# Reading the interface between a minibinder and AF_0758

A phenylalanine at the end of a helix marked the binding site on AF_0758, an uncharacterized protein from Archaeoglobus fulgidus. Beside it lay strands rich in hydrophobic side chains, with charged residues nearby.

Target sequence: NTMTEDMKRSVMSQSLEQSFKKIQYIIHSVSFGEVPSQAVEIELQGGTLTLDKSDPEFIVAFVNYTETNPSNLPCGRVPNSVPLCINLSTGRLYTACTHTGYNFSACTLNHTIGKIVYRYKDWFLTLEAGSVFSKYSNQDYSKLLYEPRILYNATLSTPGKRFLVMTIPLLDGELSIGGSGRFRFVLNEGNSNVSLISVSNLGQDFNDAYVILRGTENKDAWCRFFERSGDVFNTTLDDTKTSYRRCSNSENAMASIKLSNVHEIIVIFRQVLFST

Starting 92-residue minibinder: SDRYEIRVRTNDPWLARLIALEIQYLAYEMGYEVTIYIDGDEVRIRFRGDPDELEEFLDAIRAIAQRMAKMLAWFLGKPTPEITVTVHTEDS

A model of the two together, with the target as the first chain:
């Protein structure tokens, strides 16, 4: 009986995980304009599936450690960015800096990107920033099941430049469904925001660049993903500016990663709209 | 199996970057091992396969390149740039 119940939970989890892989694929298809709209069918098997538009935030920040007034920064050189003060310990953004250690002027690209969450009892599947995670409510870590569209040129050649492309879906609209049986919803394309950044031109105005996911339950999984690209992402932060020893901060539901050895960056925020 | 170099001229260096990464992802999904270089506005993809595999890969590359060109042009409010795809046989 215990083995039979374990088999039933395993089959259920595999079915829902495969459904989330399909949702991820469709989000990518809509995000890249393969189709303007696509329907999804899913069996919820007694759980709930909801869109949470309040978390997480995805932040790309180009930081100047000595400028005390963010409005003095040349943020026109970081397209679509806003001059703000960032606390590098917490990832919080403010209009003014109090220069008390961790608050620094930055040109910021910031979006609340949202997530969809399937819940069944103590088990959660989350899709955020184009990635799928599995977590049980009593665990301190989550498992990355399906990777995001955060890609870089893996080849280090002398004539080639290192470049990074981050394609981040912004999840909006409405989704709140639950119960047994088969459910249907639709994903539609929305607006996009594209920032093309030549980092080599920024070195005199900015000291460092950071990628921060704030308000994520999956911070350690994010950091493990970024560790694979250690020459592009510095997940081992030995930097008094952030007070971190690691990418993840266990007290702040945050992953903070410094960009290293990157010459050019493309950041695409693409809105995807859920409707029922 | 033969060695090929596929060249995608994009007429826009940023578009070349987008297309290169999409082709890298496409090759991974199709199970092909490729080496990709970017030279200004041109993407160069070294691919080993048979002619049927090459044709399938080329069809997918053309579709991706056109889609990315339309998307970027639409966002920037510009005409869609012309994409040219050529194939060169490469000796090892």
């Amino acid at each position: 009986n215990t083995m039979t119940e374990d088999m039933k939970r395993s089959v259920m989890s595999q079915s829902l995980e495969q459904s989330f892989k399909k949702i991820q694929y469709i989000i990518h298809s809509v995000s890249f304009g393969e189709v303007p709209s696509q329907a999804v069918e899913i069996e919820l098997q007694g759980g709930t599936l909801t869109l949470d538009k309040s978390d997480p935030e995805f932040i790309v920040a180009f930081v100047n450690y000595t400028e005390t007034n963010p409005s003095n920064l040349p943020c026109g050189r970081v397209p679509n960015s806003v001059p703000l003060c960032i606390n590098l310990s917490t990832g919080r953004l403010y209009t003014a800096c109090t220069h008390t250690g961790y608050n620094f002027s930055a040109c910021t690209l910031n979006h609340t990107i949202g997530k969809i969450v399937y819940r069944y009892k103590d088990w959660f599947l989350t899709l955020e920033a184009g990635s799928v995670f599995s977590k049980y409510s009593n665990q301190d870590y989550s498992k990355l099941l399906y990777e995001p569209r955060i890609l870089y040129n893996a080849t280090l050649s002398t004539p080639g430049k290192r470049f990074l492309v981050m394609t981040i879906p912004l999840l909006d609209g409405e989704l709140s469904i639950g119960g047994s049986g088969r459910f249907r919803f639709v994903l539609n394309e929305g607006n996009s925001n594209v920032s093309l950044i030549s980092v080599s031109n920024l070195g005199q105005d900015f000291n460092d660049a950071y990628v921060i996911l704030r308000g994520t339950e999956n911070k350690d999984a994010w950091c493990r993903f970024f560790e694979r690209s250690g020459d592009v992402f510095n997940t081992t932060l030995d930097d008094t500016k952030t007070s971190y020893r690691r990418c993840s901060n266990s007290e702040n539901a945050m992953a903070s990663i410094k960009l290293s050895n990157v010459h050019e960056i493309i950041v695409i925020f693409r809105q995807v709209l859920f409707s029922t | 199996s033969d060695r090929y170099e596929i060249r995608v001229r994009t007429n826009d260096p940023w578009l070349a970057r987008l297309i290169a990464l999409e082709i890298q992802y496409l090759a991974y999904e199709m199970g092909y091992e490729v080496t990709i270089y970017i030279d200004g506005d041109e993407v160069r993809i070294r691919f080993r396969g048979d002619p049927d595999e090459l044709e399938e890969f080329l069809d997918a590359i053309r579709a991706i390149a056109q889609r990315m060109a339309k998307m970027l042009a639409w966002f920037l409010g510009k005409p869609t740039p012309e994409i040219t795809v050529t194939v060169h046989t490469e000796d090892s």

Initially, the binder's second helix touched that phenylalanine, Phe32, while its first helix lay against the target's strands. All structures and binding effects here were computed, not measured. Each mutant was compared with its parent, the best design up to that point.

## 1. Asp39→Glu and Phe75→Tyr

With Asp39→Glu and Phe75→Tyr, predicted binding improved greatly. On the binder's second strand, the longer Glu39 reached target Ser157, whereas aspartate had lacked a stable partner. On the second helix, Tyr75 stayed against target Val194 but left Ser192. Binder Gln24 also gained a hydrogen bond to the backbone of target Tyr152. Neither substitution could be credited alone, and both were carried forward.

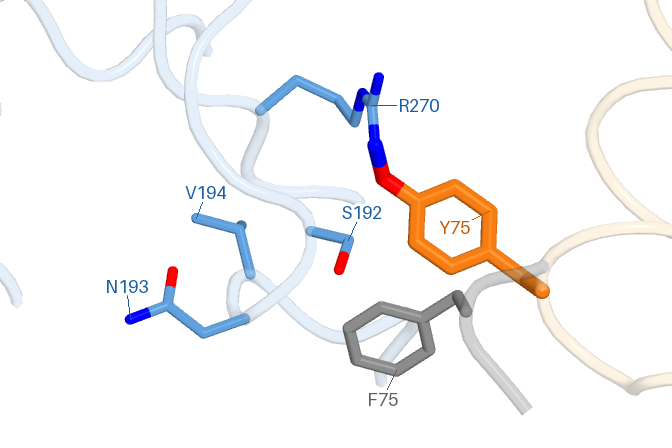
Phe75→Tyr is shown with the old side chain gray, the new one orange, and target Ser192, Asn193, Val194 and Arg270 blue. Only one of the repeated predictions is pictured each time, with dashes for its possible hydrogen bonds; the discussion ignores those that don't recur across predictions.

## 2. Trp14→Ala

Trp14→Ala was expected to weaken the complex severely. The first-helix tryptophan had covered target Leu196, Ser198 and Ile266, and the mutant could not be placed reliably. A methyl group probably could not replace the broad ring over this largely hydrophobic patch. The parent was kept.

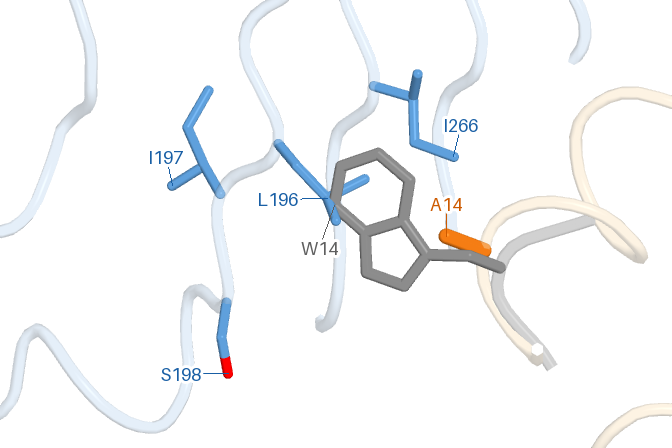
Trp14→Ala is shown beside target Leu196, Ile197, Ser198 and Ile266.

## 3. Ile38→Tyr and Met68→Pro

For Ile38→Tyr with Met68→Pro, computed binding deteriorated relative to the parent. Ile38 had paired its backbone with target Thr155 and Ser157. Tyrosine kept the contact with target Phe163 and hydrogen-bonded to Glu264, but lost that pairing. Pro68 gave up target Phe32 and, lacking a backbone amide hydrogen, may have disturbed the second helix. Either could explain the decline, and neither was retained.

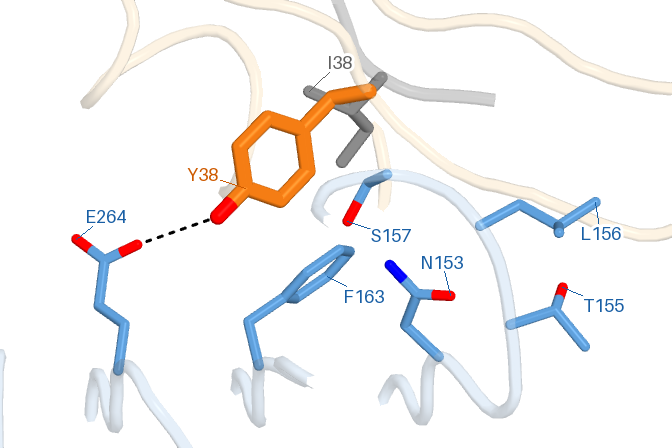
Ile38→Tyr is shown with target Thr155, Ser157, Phe163 and Glu264.

## 4. Glu39→Gln, Arg67→His and Met68→Thr

The binder bearing Glu39→Gln, Arg67→His and Met68→Thr was predicted to engage the target less tightly than the parent. Gln39 added a hydrogen bond to target Ser157. His67 traded a salt bridge with target Glu34 for hydrogen bonds to the backbone around Phe32, a residue that the short Thr68 only grazed. The new bonds apparently did not repay the losses, and the parent stood.

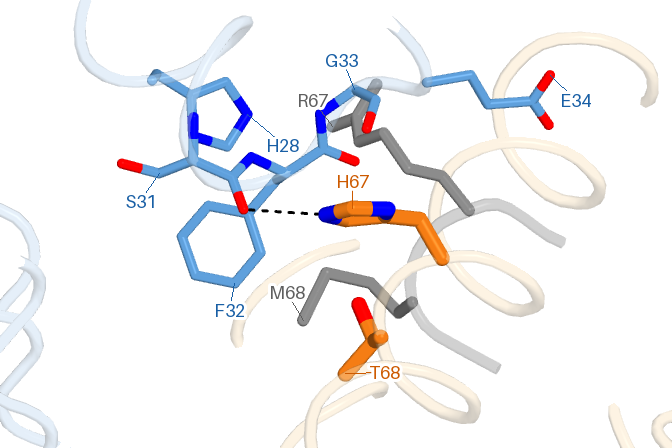
Arg67→His and Met68→Thr are shown near target Ser31, Phe32, Gly33 and Glu34.

## 5. Glu22→His, Ile38→Ser and Arg67→Met

With Glu22→His, Ile38→Ser and Arg67→Met, modelled binding weakened sharply. In the parent, Glu22 had engaged target His28 and Arg149, Ile38 had touched target Phe163, and Arg67 had paired with target Glu34. Removing salt bridges and hydrophobic bulk together may have been too costly, but no trustworthy arrangement emerged to confirm this. The mutant was dropped.

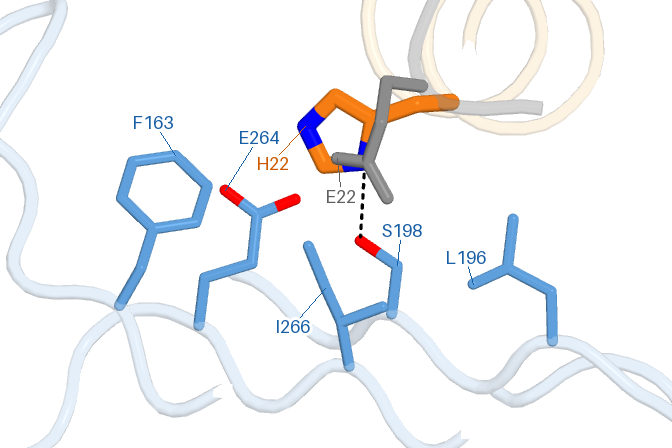
Glu22→His is shown with the old binder overlaid on the new pose, near target Phe163, Leu196, Ser198, Glu264 and Ile266.

## 6. Gln24→Glu and Tyr75→Phe

Gln24→Glu with Tyr75→Phe was expected to leave the complex much weaker. Binder Gln24, on the first helix, had hydrogen-bonded to the backbone of target Ile150, Tyr152 and Asn153. A charged glutamate cannot donate such bonds, which offered one plausible cause. However, binder position 75 also lost its hydroxyl near target Val194, and the mutant's placement was uncertain. Neither substitution was kept.

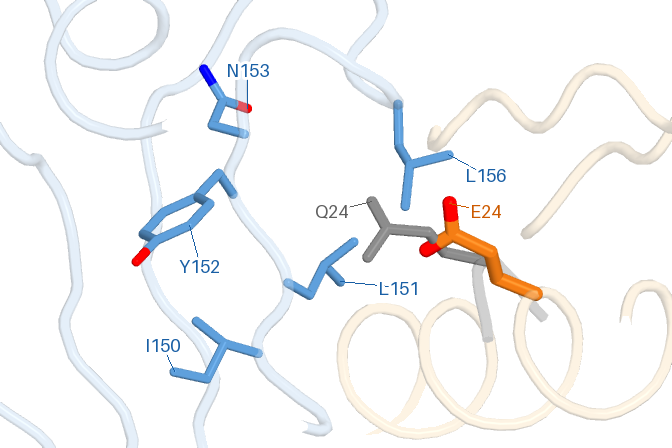
Gln24→Glu is shown beside target Ile150, Leu151, Tyr152 and Asn153.

## 7. Tyr37→Val, Ala63→Tyr and Met68→Phe

For Tyr37→Val, Ala63→Tyr and Met68→Phe together, predicted binding improved over the parent. On the second strand, Tyr37 had only brushed target Thr155, whereas valine, well suited to strands, rested against Ser157. On the second helix, Tyr63 formed a hydrogen bond with target Glu34 that alanine could not, and Phe68 met target His28 as well as Phe32. Any of these might have helped, and the triple mutant became the parent.

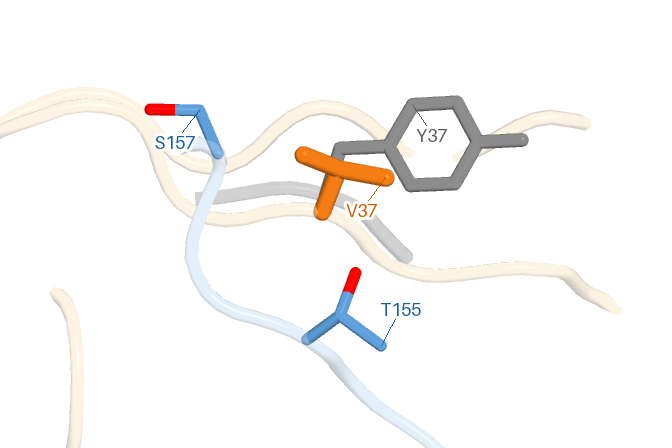
Tyr37→Val is shown with target Thr155 and Ser157.

## 8. Glu22→Asp, Val37→Tyr and Tyr63→Ala

The binder bearing Glu22→Asp, Val37→Tyr and Tyr63→Ala was predicted to hold the target far less tightly than the parent. The shorter aspartate may have fallen short of target His28 and Arg149, while the reversions removed side chains that had met target Ser157 and Glu34. Without a dependable bound structure, this remained conjecture. The parent was retained.

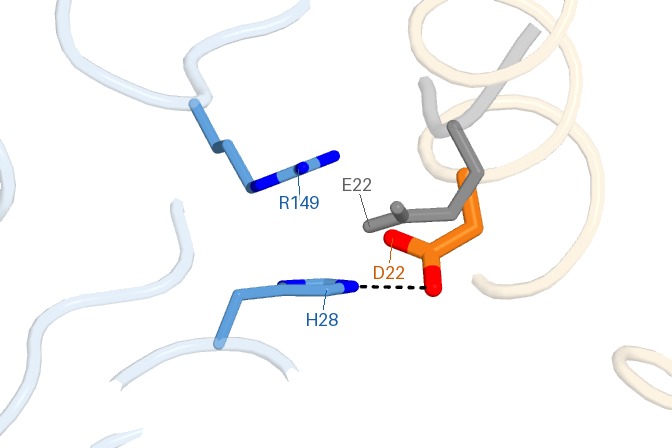
Glu22→Asp is shown with target His28 and Arg149.

## 9. Val37→Tyr, Tyr63→Ala and Phe68→Tyr

With Val37→Tyr, Tyr63→Ala and Phe68→Tyr, computed binding fell steeply. Tyr37 still touched target Ser157, but Ala63 lost the bond to target Glu34. Tyr68 stayed on target Phe32 and hydrogen-bonded to His28 instead of resting against it. Binder Gln24 also lost bonds to the target backbone, suggesting a wider shift that could not be assigned to one substitution. The mutant was set aside.

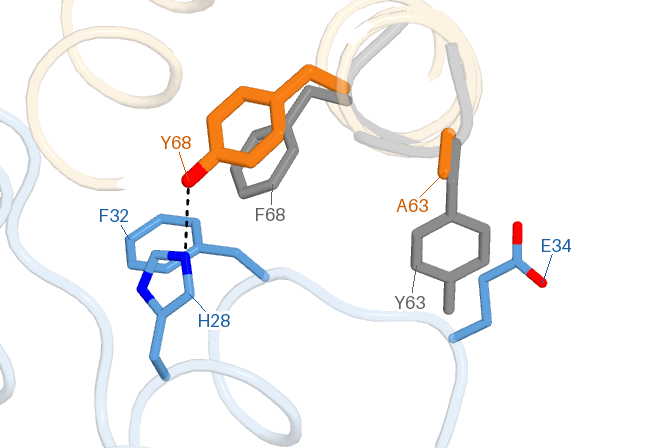
Phe68→Tyr and Tyr63→Ala are shown with target His28, Phe32 and Glu34.

## 10. Trp74→Gln

Trp74→Gln was expected to leave the strength of the complex about unchanged. Neither side chain at this second-helix position touched the target consistently, which probably explained the tolerance, although some contacts shifted elsewhere. The parent kept its tryptophan.

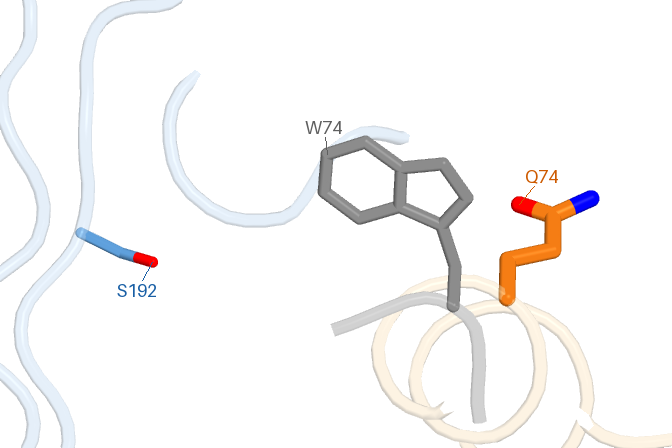
Trp74→Gln is shown with target Ser192.

## 11. Met71→Arg

For Met71→Arg, predicted binding improved greatly relative to the parent. Arginine preserved methionine's contact from the second helix to target Phe32, extended to Gly33 and formed a salt bridge with Glu189. Its hydrocarbon stem and charged tip seemed to suit an aromatic patch bordered by an acid, despite the nearby positive charge of target Arg270. This mutant became the parent.

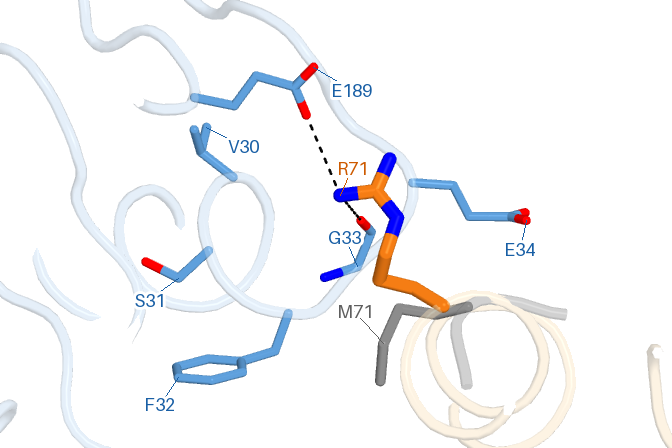
Met71→Arg is shown near target Phe32, Gly33, Glu34 and Glu189.

## 12. Leu18→Tyr

The binder bearing Leu18→Tyr was modelled as engaging the target much less tightly than the parent. The first-helix leucine had nestled against target Ile266 and Ile268. Tyrosine kept Ile268, reached target Thr167 and bonded to the Phe32 backbone, but left Ile266. The larger, more polar side chain probably fitted this aliphatic surface poorly, and leucine stayed.

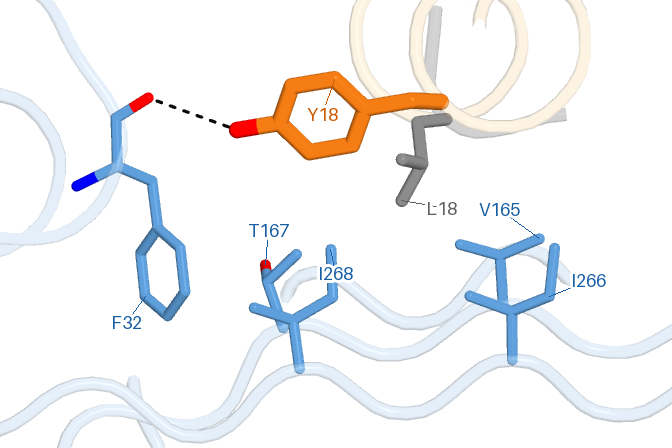
Leu18→Tyr is shown among target Phe32, Val165, Thr167, Ile266 and Ile268.

## 13. Glu22→Pro and Arg71→Gln

With Glu22→Pro and Arg71→Gln, predicted binding weakened drastically. Proline removed the side chain that had bonded to target His28 and may have distorted the first helix. Neutral glutamine could not reproduce the salt bridge to target Glu189. The binder's position on the target was unresolved, and neither substitution was carried forward.

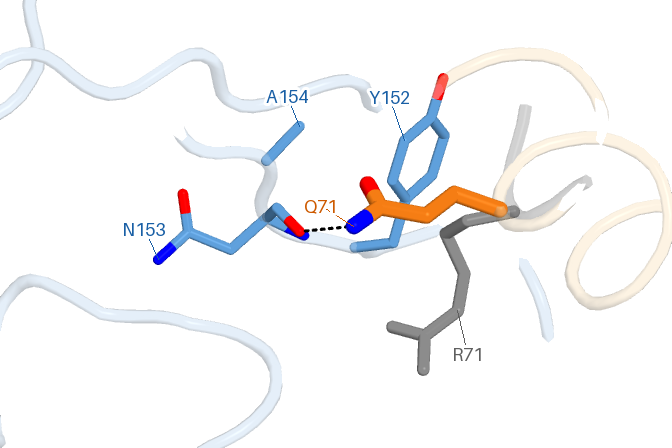
Arg71→Gln is shown with the old binder overlaid on the new pose, near target Tyr152, Asn153 and Ala154.

## 14. Leu21→Gln and Phe68→His

Leu21→Gln with Phe68→His was expected to weaken the complex greatly. On the first helix, Leu21 had sat against target Arg149 through Leu151 and Val165 through Thr167. Glutamine made hydrogen bonds there, but burying its amide may have cost more than they returned. His68 left target His28 and Phe32 for Glu34. Either loss of nonpolar contact could have mattered, and the parent remained.

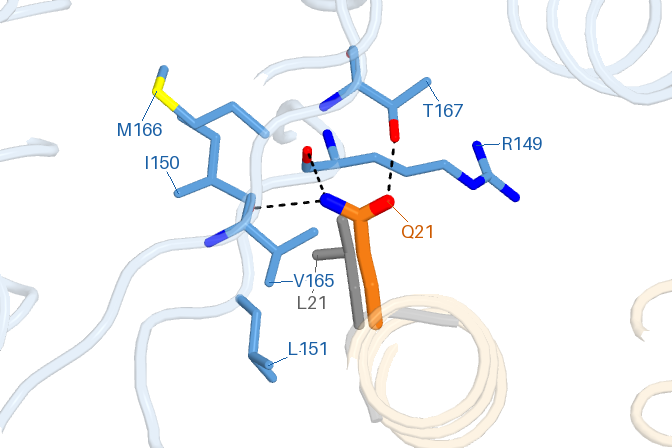
Leu21→Gln is shown among target Arg149, Ile150, Leu151, Val165, Met166 and Thr167.

## What the target wanted from a binder

The best design was mutant 11, predicted to bind far better than the start. It carried Tyr37→Val, Asp39→Glu, Ala63→Tyr, Met68→Phe, Met71→Arg and Phe75→Tyr.

Final sequence: SDRYEIRVRTNDPWLARLIALEIQYLAYEMGYEVTIVIEGDEVRIRFRGDPDELEEFLDAIRYIAQRFAKRLAWYLGKPTPEITVTVHTEDS

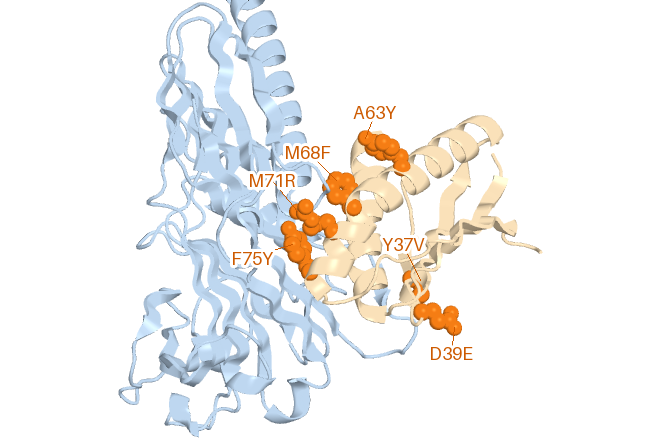
The final complex is shown with the target pale blue, the binder pale orange, and side chains differing from the start as orange spheres.

The clearest lessons came from single substitutions. The predictions favored a broad tryptophan at binder position 14 and an aliphatic leucine at 18, over the hydrophobic surface around target Ile266. At binder position 71 they favored arginine, which spanned target Phe32 and Glu189. Position 74 appeared to matter little.

Combined substitutions gave softer support for nonpolar binder residues Leu21, against the target's strands, and Phe68, beside target Phe32. The favored binders also kept Glu22 near target His28, the Gln24 amide against the target backbone, and Ile38 paired with target Thr155 and Ser157. Binder Val37, Glu39, Tyr63 and Tyr75 were never tested alone. In the final model, Tyr75 hydrogen-bonded to target Ser31 and Arg270, whereas Tyr63 no longer made a steady contact.

The predictions argued against shrinking Trp14 to alanine or enlarging Leu18 to tyrosine and, less directly, against prolines in the binder's helices or polar replacements at its nonpolar contacts. Overall, they favored hydrogen bonds and salt bridges that were added while the hydrophobic fit and backbone pairing stayed intact.